# Mutating a nanobody against a Methanofollis SnoaL-like protein

The target is a SnoaL-like domain-containing protein from Methanofollis: MFLSDKTREAVVRTMYAYAAAYNRKDADGVMELMAPEIIAIGCGQDEWAEGPEQVRAGMERDFAQCDTVSVEYGDLRIAADGIIAWVAAPFEITAIAGGKMQALRGRMTAVLMNTWDGWRFVQMHFSLPAAGQEEGQSFPAQG

Starting nanobody, numbered sequentially along the chain: DVQLVESGGGLVQPGGSLRLSCAASESIKNILSDAWYRQGPGEQRELVAVILTSGRPMYADSVKGRFTISRDNAKNMVYLLMSNLRPEDTAVYYCNRGYNVPWGQGTQVTVSS

Predicted complex (target, then binder):
């Protein structure tokens, strides 16, 4: 499969548009980037959202639980075939709530579809390394 | 293996200043934010300062206005300038850099009269 510069740039713009909208707490801006068939899976125990309504509800909960939030990606690994693209990257969410700062560092994957008015997310998945599992271990240490 | 080395801690009087440094033994891949944490006696490790990839700093309320995080990419260094230090700032300070990089040994900061 061959990834053109034009396709790469468009997918990158869509990835950063999501982060920028999320960082502004702009639910409408985020929802403009979601396909109707979106499945978004977050790091939290109850974070499995199917469809735009559940995605919006999850974001509004996130925004209500922080004063400030910032999502950033590390190096994006991008491939595409036809109207489908897939992305993997390290990610970090930094949030301030009640004067305390938290950072979640993990990895994400996304699947996007090119529509007549731009690329849209059809799947997103964010995860954290397993607790108690050090570099070089395939399984967590018994504890 | 990447090792993080914190330095610059010490014993200071209240109101004093210290500059902490964080070095890495080799280049760090998949760099995101750079951060400083601290852990006081009997406490859990607390995130106090972050410098985002954009260069924008973020601070916990407990240190905002007194601490400054900065990064020197040419030297692969992260710094924490601590001013107007208080006894409650007494802790072991740790940097955290990149994705999944092990913690260093930290550097002790003690603020006492």
């Amino acid at each position: 499969m061959f990834l053109s510069d034009k396709t790469r740039e468009a997918v990158v713009r869509t990835m950063y548009a999501y982060a920028a909208a999320y960082n502004r707490k702009d639910a409408d801006g985020v929802m403009e980037l979601m396909a109707p068939e979106i499945i978004a899976i977050g790091c939290g125990q109850d974070e499995w959202a199917e469809g735009p309504e559940q995605v919006r509800a999850g974001m509004e909960r996130d925004f209500a639980q922080c004063d400030t939030v910032s999502v950033e990606y590390g190096d994006l690994r991008i491939a595409a075939d036809g109207i489908i693209a897939w992305v993997a990257a390290p990610f970090e969410i930094t949030a301030i709530a009640g004067g305390k700062m938290q950072a979640l560092r993990g990895r994400m994957t996304a699947v996007l579809m090119n529509t007549w008015d731009g690329w849209r997310f059809v799947q997103m998945h964010f995860s954290l390394p397993a607790a108690g599992q050090e570099e070089g271990q395939s399984f967590p240490a018994q504890g | 293996d990447v090792q993080l080395v914190e330095s610059g801690g010490g014993l200071v009087q209240p109101g004093g200043s210290l500059r902490l440094s964080c070095a890495a033994s080799e280049s760090i891949k998949n760099i995101l934010s750079d951060a400083w944490y601290r852990q006081g006696p009997g406490e859990q490790r607390e995130l106090v300062a972050v410098i985002l990839t954009s260069g924008r700093p973020m601070y916990a309320d407990s240190v905002k206005g007194r601490f400054t995080i900065s990064r020197d990419n040419a030297k692969n260094m992260v710094y924490l300038l601590m001013s107007n230090l208080r006894p409650e700032d007494t802790a072991v300070y740790y940097c955290n850099r990149g994705y999944n990089v092990p913690w260093g040994q930290g550097t002790q900061v003690t603020v006492s009269s």

Nothing here is measured in a lab; every structure and outcome is a computed prediction.

## Step 1: Tyr59Ala/Arg97Leu

Predicted affinity after Tyr59Ala/Arg97Leu falls below that of the template (the best design so far, here the starting nanobody). Before and after, position 59 only grazes target Ile96 and Met101, and position 97 target Arg105, so contacts don't explain the drop.

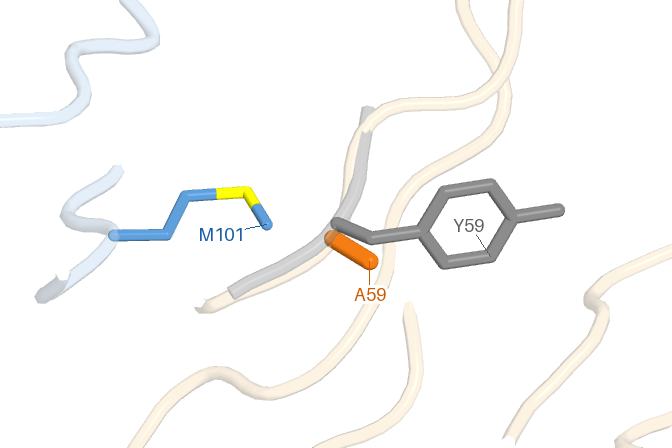
Tyr59Ala near target Met101, with the old side chain gray, the new one orange and target residues blue. Each close-up shows one of several predicted models, with close polar atoms joined by dashes; the text counts only contacts that most of the models share.

## Step 2: Leu52His/Tyr59Arg

Modeling suggests that Leu52His/Tyr59Arg greatly loosens binding. Leu52 rests against target Glu72 in the template, but the mutant has no reliable pose to compare.

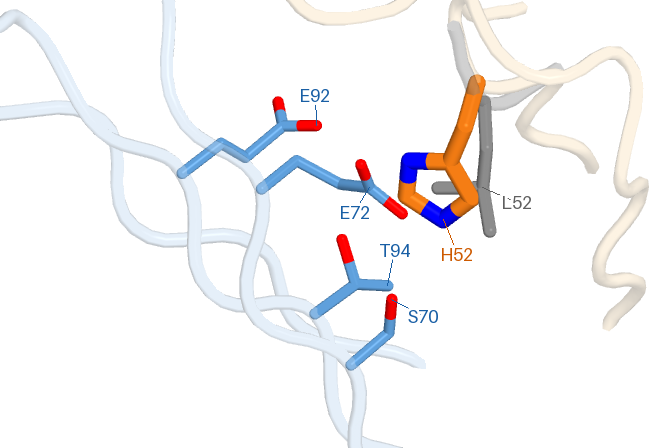
Leu52His near target Ser70, Glu72, Glu92 and Thr94.

## Step 3: Leu52Lys/Tyr99Asp

With Leu52Lys/Tyr99Asp, predicted binding improves. In CDR2, Lys52 keeps the packing on target Glu72, adding a salt bridge to Glu92 and a hydrogen bond to Thr94. In CDR3, Asp99 trades tyrosine's contacts with target Gly106 and Arg107 for packing on Arg105. Both new charges complement their surroundings, which probably outweighs the hydrogen bonds lost at binder Ser33 and Thr53. This becomes the template.

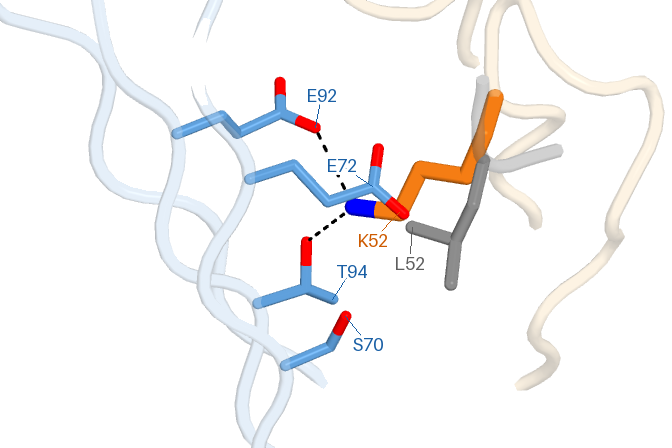
Leu52Lys among target Ser70, Glu72, Glu92 and Thr94.

## Step 4: Leu32Val/Ser33His

Expected affinity after Leu32Val/Ser33His sits far below the template's. In CDR1, the shorter Val32 loses target Tyr73 and Gly74 while picking up Pro90. His33 still bonds to target Arg105, but loses serine's hydrogen bond to Glu92 and its backbone bond to Arg105. The ring may be too bulky here.

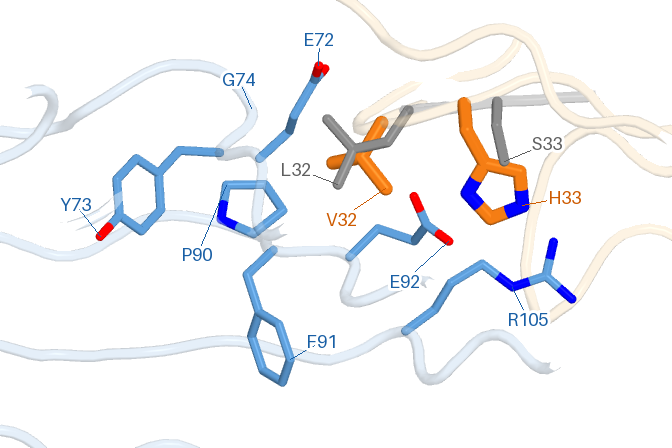
Leu32Val/Ser33His beside target Tyr73, Gly74, Pro90, Glu92 and Arg105.

## Step 5: Leu32His/Thr53Arg

The modeled complex points to tighter binding with Leu32His/Thr53Arg. His32 gives up leucine's packing and finds no stable partner. Where Thr53 had no lasting contact, Arg53 lies against target Gly74 and forms a salt bridge with Asp75. That charge pair is a plausible source of the gain, though binder Ile31, Lys52 and Ser54 also add contacts. Both mutations carry forward.

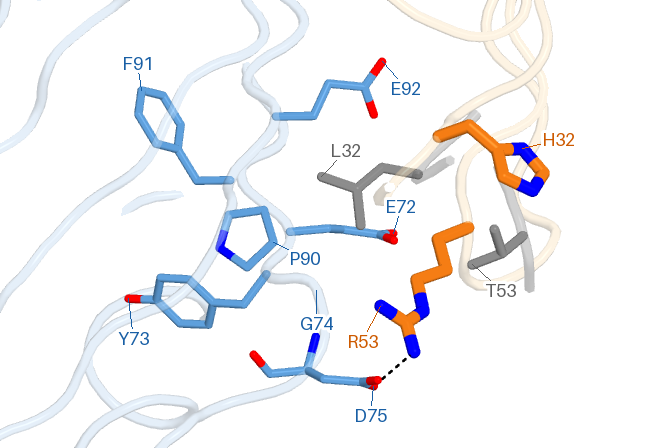
Leu32His/Thr53Arg near target Gly74, Asp75, Phe91 and Glu92.

## Step 6: Ile31Thr/Val50Tyr

With Ile31Thr/Val50Tyr, predicted binding weakens. Thr31 loses isoleucine's contact with target Pro90. Val50 packed only on target Met101, whereas Tyr50 also reaches Thr94, Ala103 and Arg105 and hydrogen-bonds to Glu92. Meanwhile binder Lys52 loses its bonds to target Ser70, Glu92 and Thr94, suggesting that the ring displaces a more valuable neighbor.

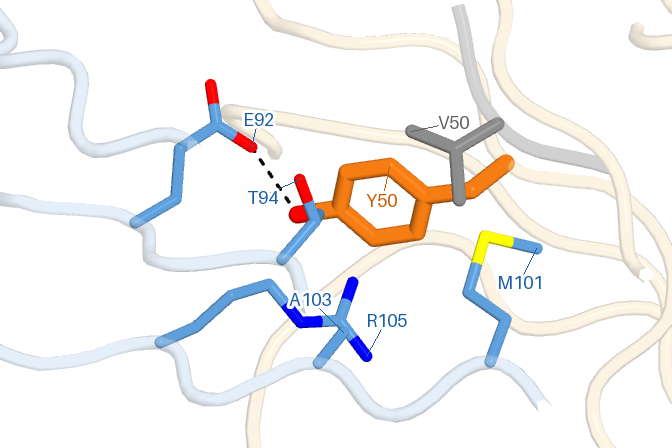
Val50Tyr among target Glu92, Thr94, Met101, Ala103 and Arg105.

## Step 7: Gly98Ile/Asn100Gly

Computed affinity after Gly98Ile/Asn100Gly lands below the template's. Ile98 turns a glancing contact into packing on target Ala103, Leu104 and Arg105, while Gly100 drops a faint contact with Glu135. The added bulk may shift the binder, since its Ile31, Ser33 and Lys52 each lose an interaction.

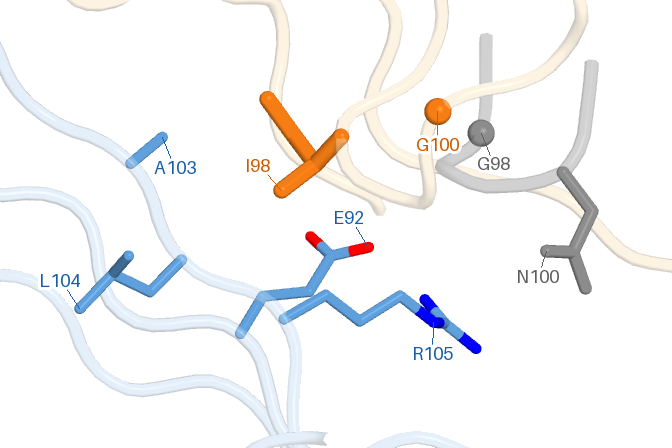
Gly98Ile/Asn100Gly near target Ala103, Leu104 and Arg105, with the old binder overlaid on the new pose.

## Step 8: Ile31Leu/Arg53Lys/Tyr59Glu

The model suggests that Ile31Leu/Arg53Lys/Tyr59Glu loosens binding sharply. Leu31 keeps the contact with target Pro90, and position 59 stays peripheral. Lys53 retains the charge but loses target Gly74 and Asp75, merely brushing Glu72. Arginine's longer reach may matter, and new contacts from binder His32 don't compensate.

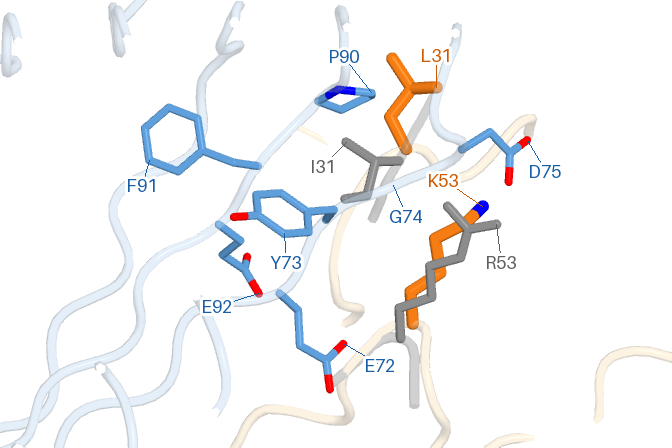
Arg53Lys/Ile31Leu near target Glu72, Gly74, Asp75 and Pro90.

## Step 9: His32Leu/Ser33Asn/Pro57Ile

With His32Leu/Ser33Asn/Pro57Ile, predicted binding strengthens. Leucine restores packing at 32, now on target Pro90, Glu92 and Arg105. Asn33 preserves serine's hydrogen bonds to the last two, and position 57 has no persistent contact either way. Binder Lys52 and Arg56 gain bonds to target Ser70. The restored packing may help, but credit is unresolved; all three enter the template.

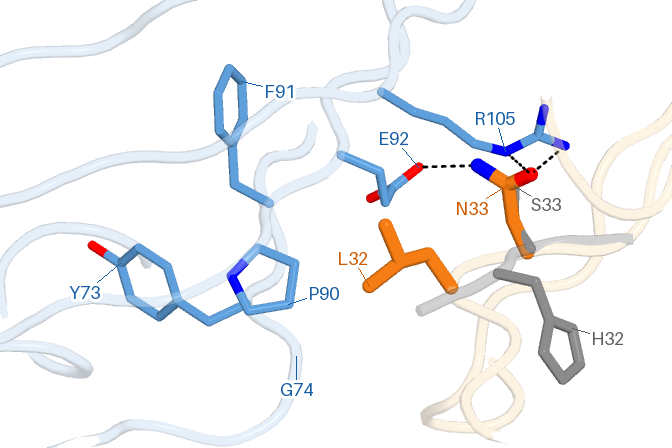
His32Leu/Ser33Asn against target Pro90, Glu92 and Arg105.

## Step 10: Asn33Trp/Asn96Met

Predicted affinity after Asn33Trp/Asn96Met drops far below the template's. Both asparagines hydrogen-bond to target Arg105, and Asn33 to Glu92 as well. Their replacements offer only packing, apparently a poor substitute beside these charged groups.

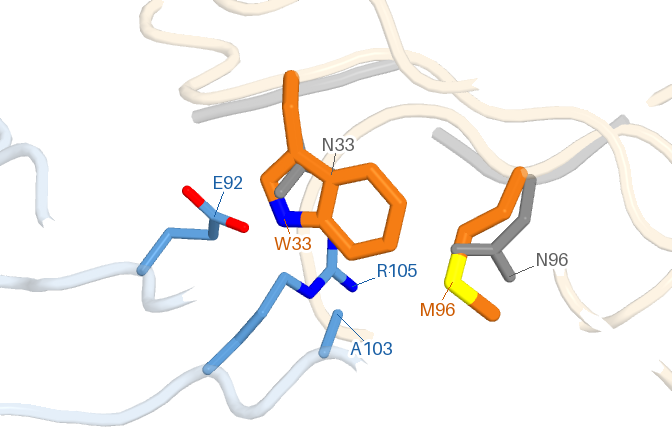
Asn33Trp/Asn96Met near target Glu92, Ala103 and Arg105.

## Step 11: Arg53Tyr/Arg56His

Modeling indicates much looser binding with Arg53Tyr/Arg56His. Tyr53 reduces the salt bridge with target Asp75 to a hydrogen bond, and His56 loses arginine's bond to Ser70. Removing two positive charges beside acidic target residues probably hurts.

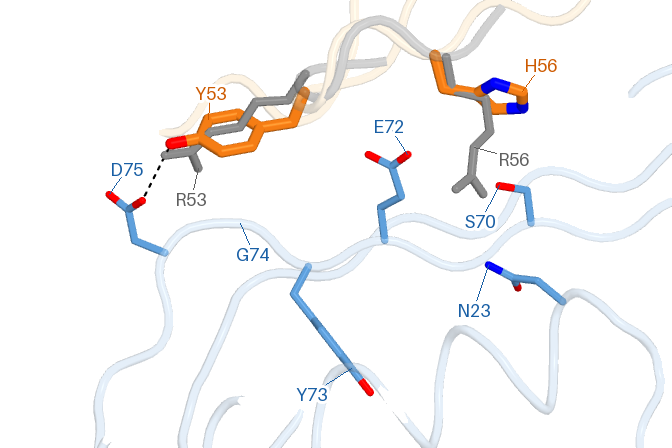
Arg53Tyr/Arg56His near target Ser70, Glu72 and Asp75.

## Step 12: Leu32Met/Lys52Arg

With Leu32Met/Lys52Arg, predicted binding deteriorates badly. Met32 adds target Tyr73, Gly74 and Phe91 but leaves Arg105. Arg52 keeps lysine's interactions, adding a salt bridge to target Glu72 and a hydrogen bond to Thr94. The interface looks richer, so these contacts don't account for the result.

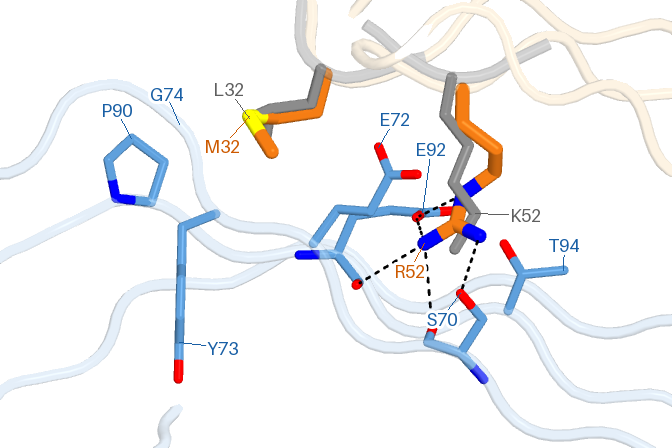
Lys52Arg/Leu32Met near target Ser70, Glu72, Tyr73, Glu92 and Thr94.

## Step 13: Asn33Gly/Asp99Tyr

Expected affinity after Asn33Gly/Asp99Tyr is lower than the template's. Gly33 keeps only the backbone bond to target Arg105. Tyr99 returns to target Gly106 and Arg107, giving up the salt bridge Asp99 now makes with Arg105. Both changes strip partners from that arginine, a likely cost.

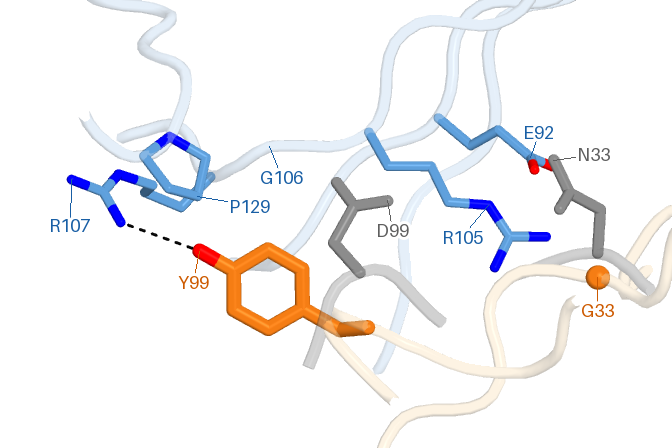
Asp99Tyr/Asn33Gly near target Glu92, Arg105 and Arg107, with the old binder overlaid on the new pose.

## Step 14: Asn33Gln/Tyr59Leu/Asp99Gln

The modeled complex suggests that Asn33Gln/Tyr59Leu/Asp99Gln weakens binding substantially. The longer Gln33 bonds to target Glu92 and Thr94 but abandons Arg105. Neutral Gln99 loses the salt bridge to that same arginine, and position 59 remains marginal. Binder Leu32 also slips off it, so poor coverage of target Arg105 may again be responsible.

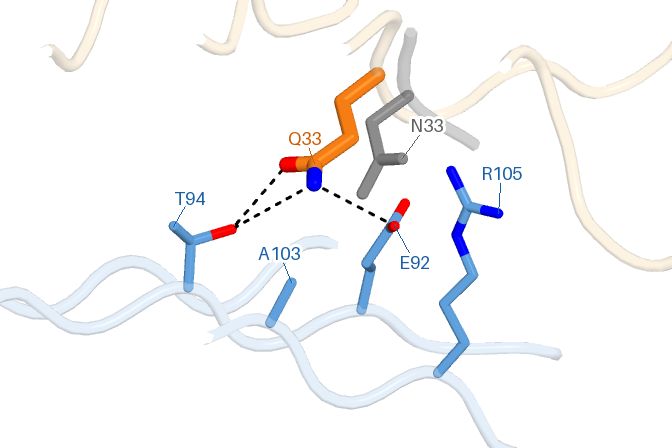
Asn33Gln among target Glu92, Thr94, Ala103 and Arg105.

## Step 15: Val50Pro/Tyr59Leu

With Val50Pro/Tyr59Leu, predicted binding suffers heavily, and no trustworthy pose emerges. Val50 contacts target Met101 in the template. Proline could distort the binder's strand there, but that is conjecture.

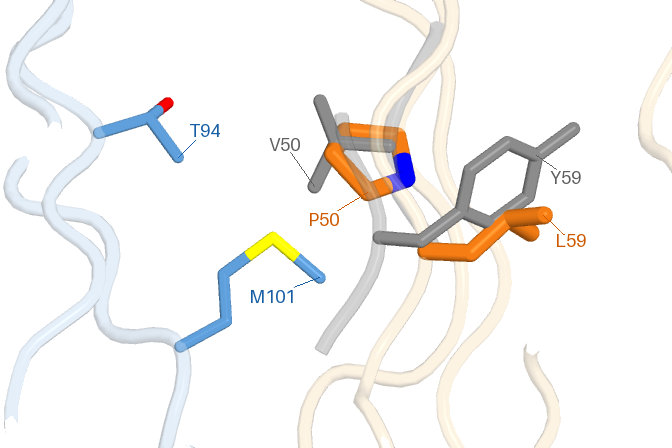
Val50Pro/Tyr59Leu near target Thr94 and Met101.

## Step 16: Asn33Ser/Lys52Leu/Asp99Tyr

Computed affinity after Asn33Ser/Lys52Leu/Asp99Tyr ends up far below the template's. Ser33 maintains asparagine's hydrogen bonds. Leu52 packs on target Glu72 and Thr94 but loses the bonds to Ser70 and Glu92, while Tyr99 exchanges Arg105 for Gly106. Two salt bridges vanish, supporting the charge-pairing interpretation of step 3.

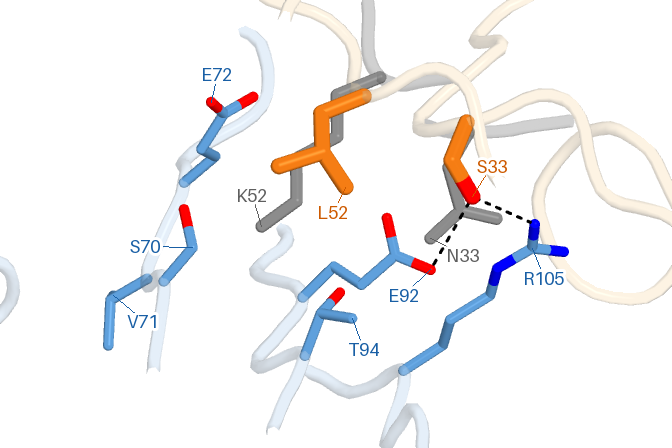
Lys52Leu/Asn33Ser near target Ser70, Glu72, Glu92 and Arg105.

## Step 17: Lys52Arg/Arg56Gln

The model suggests that Lys52Arg/Arg56Gln loosens binding considerably. Arg52 again forms salt bridges with both target Glu72 and Glu92, while Gln56 loses the hydrogen bond to Ser70. Both Arg52 designs fare poorly, hinting that lysine fits better, though neither isolates that change.

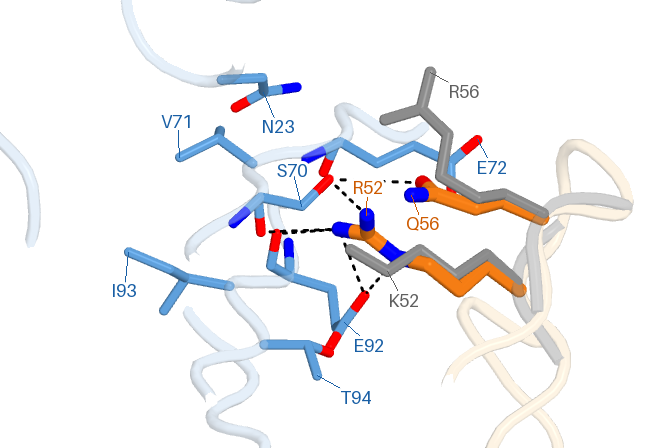
Lys52Arg/Arg56Gln near target Ser70, Glu72 and Glu92.

## What this target wants

The best design is the step 9 template, carrying Ser33Asn/Leu52Lys/Thr53Arg/Pro57Ile/Tyr99Asp: DVQLVESGGGLVQPGGSLRLSCAASESIKNILNDAWYRQGPGEQRELVAVIKRSGRIMYADSVKGRFTISRDNAKNMVYLLMSNLRPEDTAVYYCNRGDNVPWGQGTQVTVSS

Its interface is confidently modeled, and its predicted binding far exceeds the starting nanobody's.

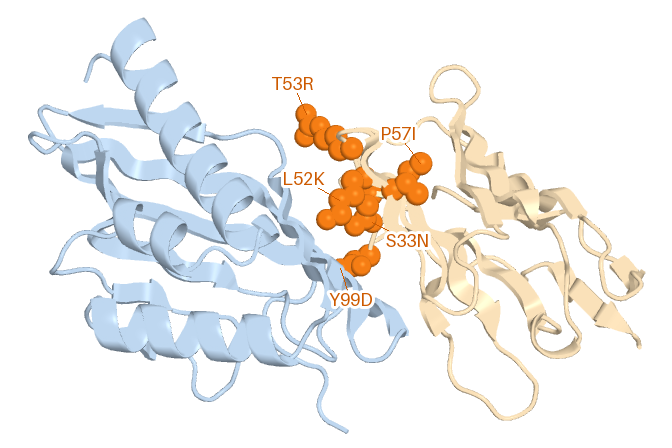
The final complex, with the target pale blue, the binder pale orange and side chains that differ from the start as orange spheres.

Every step combines mutations, so individual preferences are inferences. The predictions favor a positive, hydrogen-bonding CDR2: Lys52 facing target Glu92 and Ser70, Arg53 reaching Asp75, Ser54 bonding to Glu72, and Arg56 to Ser70.

Around target Arg105, they favor compact polar partners on the binder: Asn or Ser at 33, which also engages Glu92, Asn at 96 and a negative Asp at 99. Binder Leu32 adds packing there and on target Pro90.

Binder Leu47, Val50 and Met58 supply hydrophobic contact around target Met101 and Ile96, and binder Asp61 pairs backbone to backbone with target Gly99. Of these, only Val50 is varied.

The predictions disfavor rings at binder position 33, tyrosine or proline at 50, bulk at 98, and replacing Lys52, Arg53, Arg56 or Asp99, even with a like charge at 52 or 53. Binder Tyr59 is also worth keeping, since every design replacing it scores lower despite its minimal contact. Extra contacts are no reason to sacrifice the existing salt bridges and hydrogen bonds.